The starting design is a 65-residue minibinder that lays a strand along the edge of a sheet in its target, a STAS/SEC14 domain-containing protein from Cytophagales.

Target: MIIIRWQPSTAGLDEETLKSEIKKSLDFILVHKPQRILIDSSNFNFVIAPELQEWFDNEVFIIYPKANVKRKAFLVTSDIFAQVSLQQHINDAKHQTFESAFFDSEEQAMSWLKQEV

Starting design: SRRRRLRRLMRGIKRAEFIYTNPKGFTMKVIVTDDDSDDVFRVVLHALKLKRRNPKMKLEIFLFQ

Backbone model:
């Protein structure tokens, strides 16, 4: 398993830097080839713009099958969780071989990651 | 090889924690757990390579049995 915890950051993180840091996290995933991933952005204070979400769906999600990922949990703030639950269809698995879900509780995310693999 | 010898020295390491901070001060913590210490070892090698390619990055590595 890999857990990636983004540490607290102030608003104003530029998109180019965020993409660069996400790419570095992907390299850890590609090297380890974990079946289960937790992405912890629950301490992160920035709003994910639609353009960044589209980049993530098109450039990041396609990497996870190559790394043998079966399940990926996103741990987010409750505000972000409510927002992404309304957009749950955009993370559909039309091209995915792995399951992805959002949580606002680490305990629930970990239970989900462990029970169904 | 040097890599094979280092892998043997890391035998029994099942968890690694990496704390890295980019030059702008953003910090990411990566936690890797596996029953196979060879998989953990490969991630440690990658982290060291990442530090060499990015000398201004701060990297801390913690290993657990």
């Amino acid at each position: 398993m890999i857990i990636i915890r983004w540490q607290p950051s102030t608003a104003g993180l530029d998109e180019e830097t965020l993409k660069s840091e996400i790419k570095k996290s992907l390299d850890f995933i590609l090297v380890h080839k974990p079946q289960r991933i937790l992405i912890d952005s629950s301490n992160f204070n920035f709003v994910i713009a639609p353009e960044l979400q589209e980049w993530f769906d098109n450039e990041v999600f396609i990497i996870y099958p190559k790394a043998n990922v079966k399940r990926k949990a996103f741990l987010v703030t409750s505000d972000i969780f409510a927002q992404v639950s309304l957009q749950q269809h955009i993370n559909d698995a039309k091209h995915q071989t792995f399951e992805s879900a959002f949580f606002d509780s680490e305990e629930q995310a970990m239970s989900w990651l462990k029970q169904e693999v | 090889s040097r890599r094979r010898r280092l892998r043997r020295l890391m035998r029994g390491i099942k968890r690694a924690e990496f704390i890295y901070t980019n030059p702008k001060g953003f910090t990411m913590k990566v936690i890797v757990t596996d029953d196979d210490s060879d998989d953990v070892f490969r991630v440690v090698l990658h982290a060291l390579k990442l530090k060499r390619r990015n000398p201004k990055m701060k990297l801390e590595i913690f290993l657990f049995q």

All structures and binding effects here are computed, not measured.

The binder's second strand pairs with the target through backbone hydrogen bonds, from binder T27, K29, I31 and T33 to target Q7, R5, I3 and M1, respectively. Alongside, a target helix presents F28 to binder F18 on the first strand, V30 on the second, and V43, H46, A47 and L50 on the second helix. In a loop, binder K24 forms a salt bridge with target D14.

Each design makes replacements in the reference, the best binder so far, and is compared with it.

## Design 1: R42S

With R42S, the predicted interaction is undisturbed. On the binder's second helix, arginine only grazes target V31, and serine does likewise. The long, charged side chain appears to contribute little, but without a gain the starting design remains the reference.

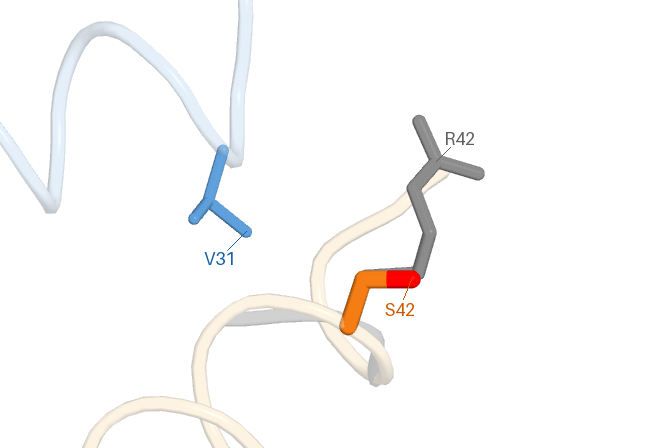
R42S near target V31, with the old side chain in gray, the new in orange and target residues in blue. These views use one predicted model apiece and draw its polar contacts as dashes; a bond that most other predictions lack is treated as absent in the text.

## Design 2: V43Y

In this binder, V43Y sharply reduces predicted binding. Valine on the second helix rests against target F28 and H32, whereas tyrosine meets I2 and H32, and the binder shifts. Binder F18, Y20 and V32 lose their respective contacts with target F28, K24 and I2. The ring is probably too large for this space, and valine stays.

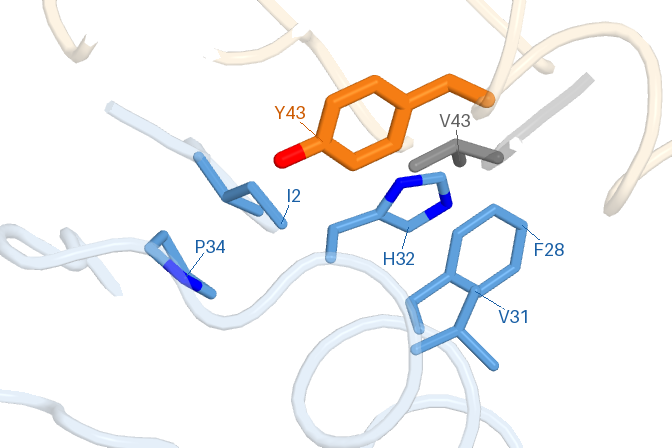
V43Y among target I2, F28, V31, H32 and P34.

## Design 3: K29V+A47T

Between K29V+A47T and the reference, predicted binding favors the reference by far. Binder K29 originally pairs with the backbone of target R5, and helical A47 touches target F28. The variant cannot be placed reliably, so its contacts are unknown. Threonine might crowd F28, but neither replacement can be blamed separately, and both are dropped.

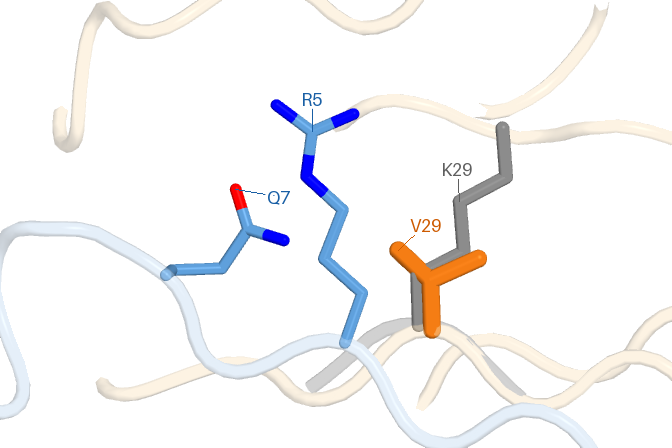
K29V beside target R5 and Q7.

## Design 4: L50I

L50I leaves predicted affinity diminished versus the reference. Either side chain reaches target F28, but binder H46, a helical turn away, loses its contact with that ring. A new backbone hydrogen bond from binder G25 to target S9 evidently does not compensate. Isoleucine branches closer to the backbone and may disturb the helix's fit, so leucine stays.

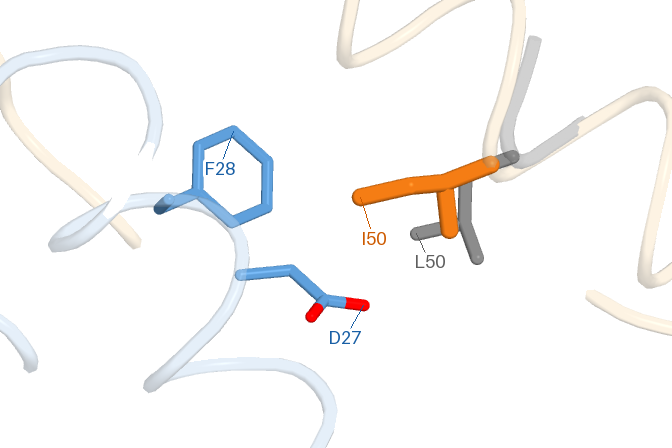
L50I beside target D27 and F28.

## Design 5: I31L

With I31L, the modelled interaction is essentially unchanged. Leucine preserves both the backbone pairing and the side-chain contact with target I3, while binder K29 gains contact with target Q7. Either aliphatic shape seems to suit this strand position, and the reference stands.

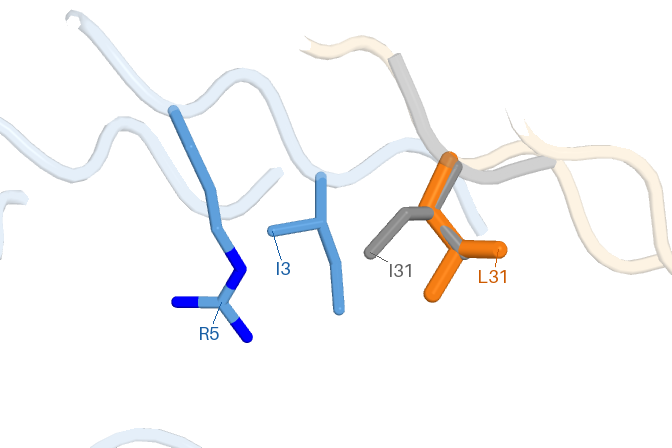
I31L beside target I3 and R5.

## Design 6: I31P

In this binder, I31P reduces predicted binding. Isoleucine's hydrogen bonding and packing with target I3 vanish, and the binder adopts a different pose in which proline merely brushes target M1. Proline has no amide hydrogen and constrains the backbone, which probably disrupts strand pairing. It is not kept.

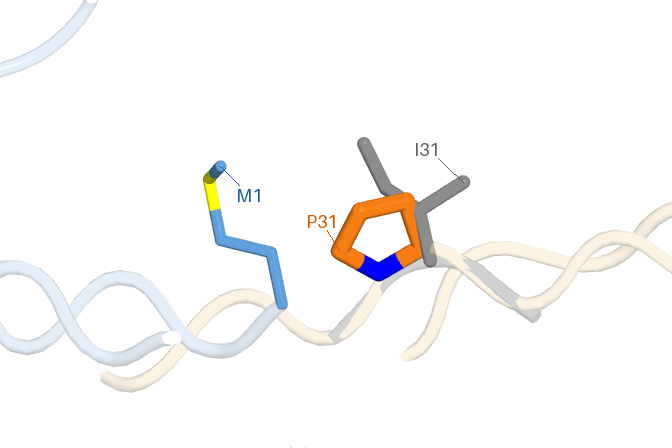
I31P near target M1, with the old binder laid onto the new pose.

## Design 7: F18W+I31T

F18W+I31T against the reference is a tie in predicted binding. Tryptophan maintains the first strand's contact with target F28. Threonine loses the packing against target I3 but retains the backbone bond, suggesting that pairing matters more than side chain at position 31.

Elsewhere, binder G25 and T27 gain backbone hydrogen bonds to target S9, binder T33 loses a hydrogen bond to target M1, and binder K29 approaches the similarly charged target R5. These effects may offset one another, and neither replacement is kept.

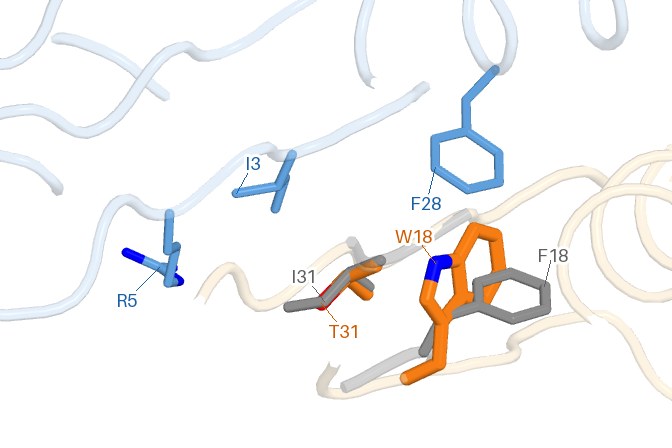
F18W+I31T with target I3, R5 and F28.

## Design 8: V43I+L50I

For V43I+L50I, computed affinity falls below that of the reference. Both helix positions still touch target F28, but position 43 trades target H32 for V31, and binder H46 again loses F28. Since L50I alone is unfavorable, the effect of V43I remains uncertain. The reference is unchanged.

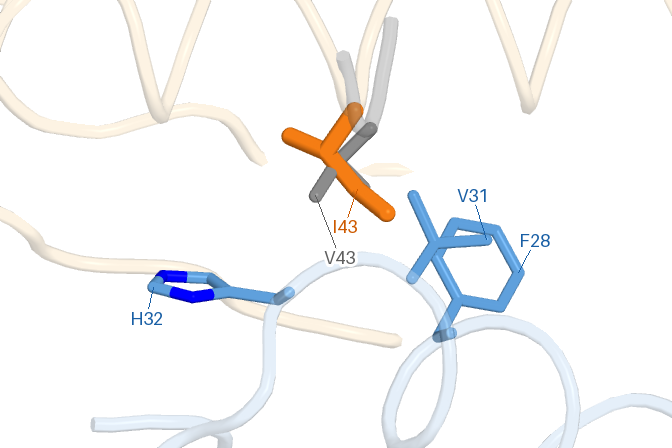
V43I beside target F28, V31 and H32.

## Design 9: F26L

Due to F26L, the predicted interaction is reinforced. Near the beginning of the second strand, phenylalanine contacts target L13, while leucine reaches W6 and E21 as well. A smaller side chain may settle here more easily than the rigid ring. This design becomes the reference.

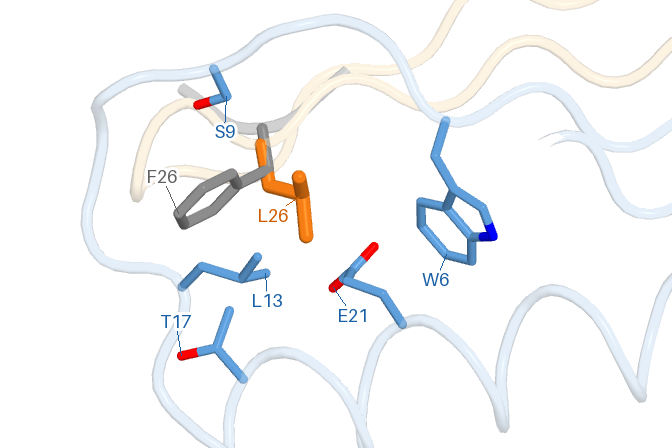
F26L among target W6, S9, L13, T17 and E21.

## Design 10: T33V

In this binder, T33V boosts predicted binding. At the other end of the second strand, both residues pair with the backbone of target M1, so the contacts do not explain the gain. Valine exchanges a hydroxyl for a methyl while retaining the branched shape that strands favor. It is carried forward alongside F26L.

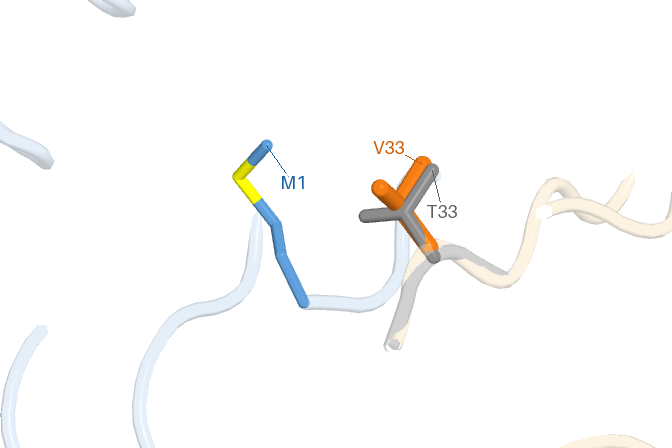
T33V beside target M1.

## Design 11: F18Y

F18Y against the reference gives a large predicted advantage to the reference. Phenylalanine lies against target F28, but tyrosine hardly reaches it, and binder D34 loses its packing with target H32. The added hydroxyl may be poorly accommodated in these nonpolar surroundings. Phenylalanine stays.

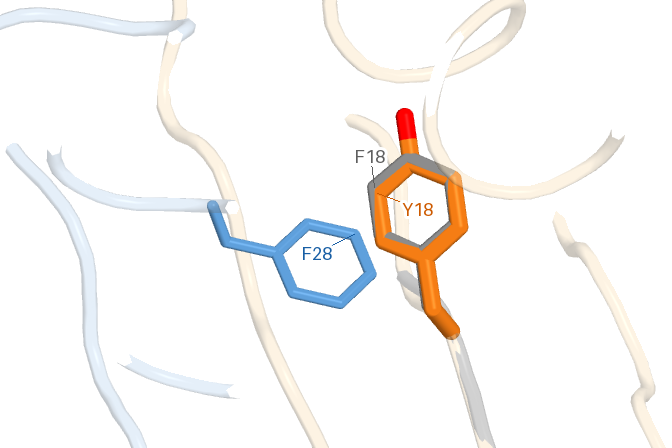
F18Y near target F28.

## Design 12: Y20I+L26A

With Y20I+L26A, predicted affinity is improved over the reference. On the first strand, binder Y20 by now contacts target F28, as does the isoleucine replacing it. Alanine at 26 retains target L13 but gives up W6 and E21. Meanwhile, binder T27 gains a backbone hydrogen bond to target S9, and binder V30 and I31 gain contacts with target I4 and R5, respectively.

Less bulk may let the strand seat more closely, which would also explain F26L without requiring leucine's extra contacts. Neither replacement can take the credit alone, and both enter the reference.

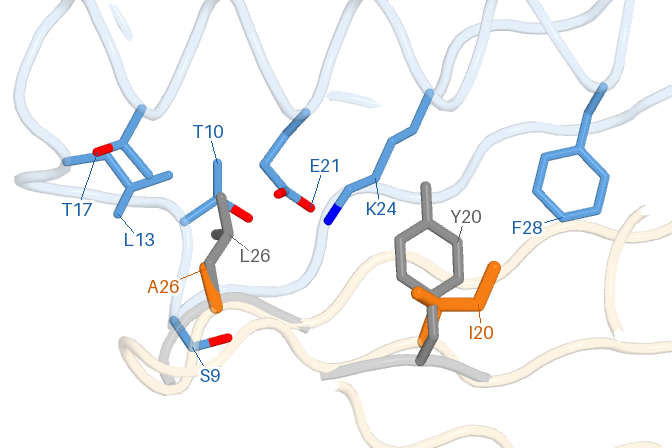
Y20I+L26A among target S9, L13, E21, K24 and F28.

## Design 13: F18L

Under F18L, the computed interaction holds steady. Leucine takes over the contact with target F28, and binder K29 picks up target Q7. An aromatic ring therefore seems unnecessary at position 18, although the reference retains it.

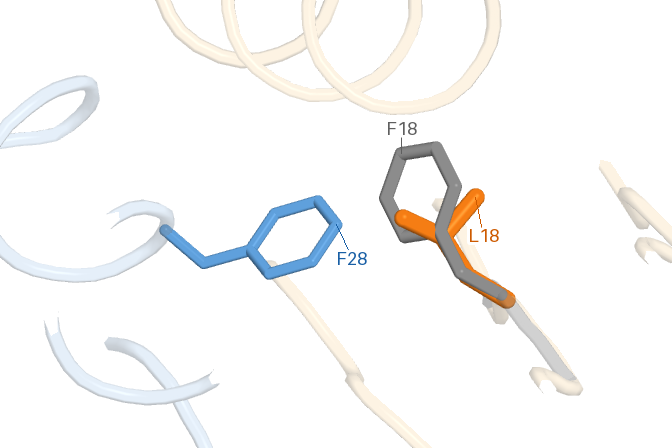
F18L near target F28.

## Design 14: F18I

In this binder, F18I does not appreciably alter predicted binding. Isoleucine only skims target F28, where phenylalanine makes full contact. Although the reference has changed since F18Y, this suggests that tyrosine's penalty involves more than a weakened contact, perhaps its polarity. F18 again stays.

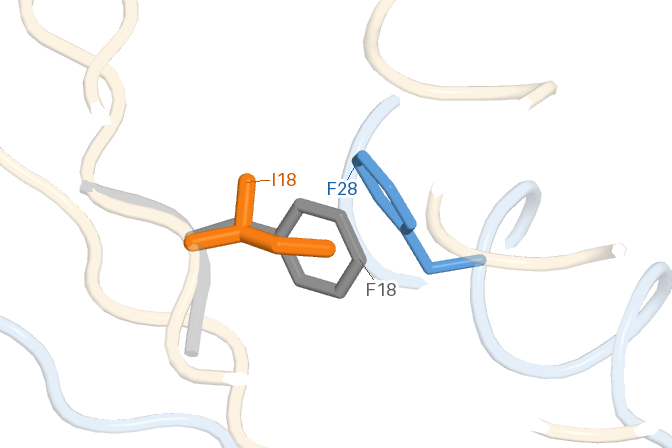
F18I near target F28.

## Design 15: K24Q+T27L

K24Q+T27L and the reference are level in predicted binding. In the binder loop, glutamine loses lysine's salt bridge to target D14 and hydrogen bond to T17, but lies against L13 and T17. On the strand, leucine preserves threonine's backbone bonds to target Q7 and S9 and its packing with Q7. The salt bridge appears dispensable in this pair, which is not carried forward.

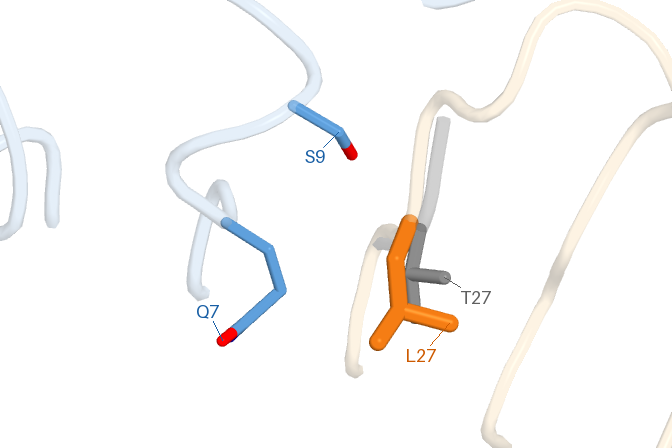
T27L beside target Q7 and S9.

## Design 16: K24R

K24R retains the predicted affinity of the reference. Arginine keeps the positive charge but makes only glancing contact with target L13, D14 and T17, without lysine's salt bridge or hydrogen bond. Those bonds probably add little, perhaps because water competes for them. Lysine stays.

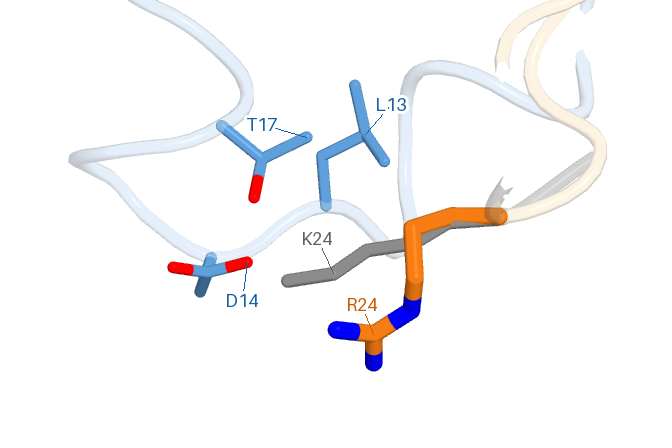
K24R near target L13, D14 and T17.

## Design 17: M28L

With M28L, the interaction is expected to be about as strong. Methionine on the second strand touches target I4, W6 and S25, while leucine keeps W6 and S25. Backbone bonds from binder G25 to target S9 and binder T27 to target Q7 also disappear. The remaining contacts apparently suffice, and the reference stands.

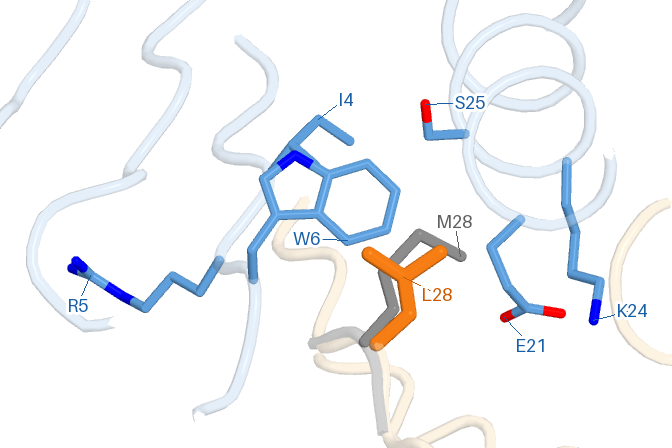
M28L among target I4, R5, W6, E21, K24 and S25.

## Design 18: A26S

In this binder, A26S makes little difference to predicted binding. Serine retains alanine's contact with target L13 and adds S9, while binder G25 loses its hydrogen bond to S9. A small polar side chain seems acceptable at this end of the strand, but alanine stays.

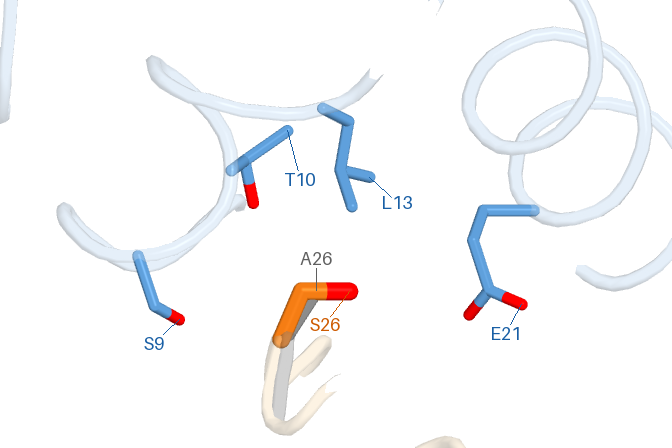
A26S among target S9, T10, L13 and E21.

## The final design

The best binder is design 12, which carries Y20I+F26A+T33V relative to the start. It is predicted to bind far better than the starting design, with a confidently modelled interface.

Final sequence: SRRRRLRRLMRGIKRAEFIITNPKGATMKVIVVDDDSDDVFRVVLHALKLKRRNPKMKLEIFLFQ

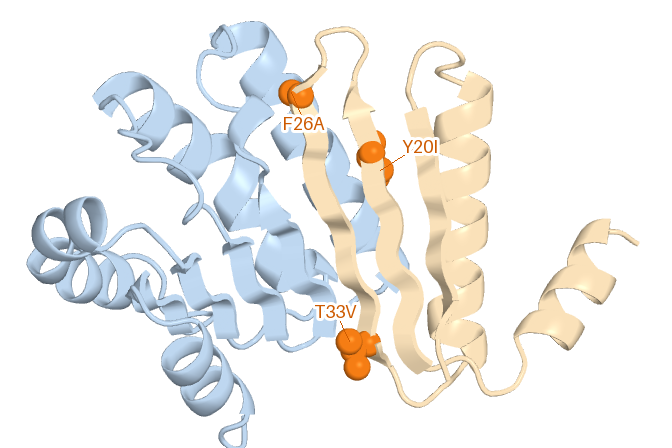
The final complex, with the target in pale blue, the binder in pale orange and side chains that differ from the start as orange spheres.

For this target, the predictions favor an unbroken binder strand paired with target M1 through Q7. Along it, they prefer valine to threonine at binder position 33 and a residue smaller than phenylalanine at 26, with alanine or serine doing best in combination with I20. Position 28 accepts methionine or leucine against target W6 and S25. Position 31 tolerates isoleucine, leucine or threonine, which all preserve backbone pairing.

They also favor a largely nonpolar cluster around target F28, formed by binder I20, V30, V43, H46, A47 and L50, with a hydrophobic residue at 18. The charges at binder positions 24 and 42 appear less important. The predictions argue against proline at 31, tyrosine at 18 or 43, isoleucine at 50, and the combination K29V+A47T.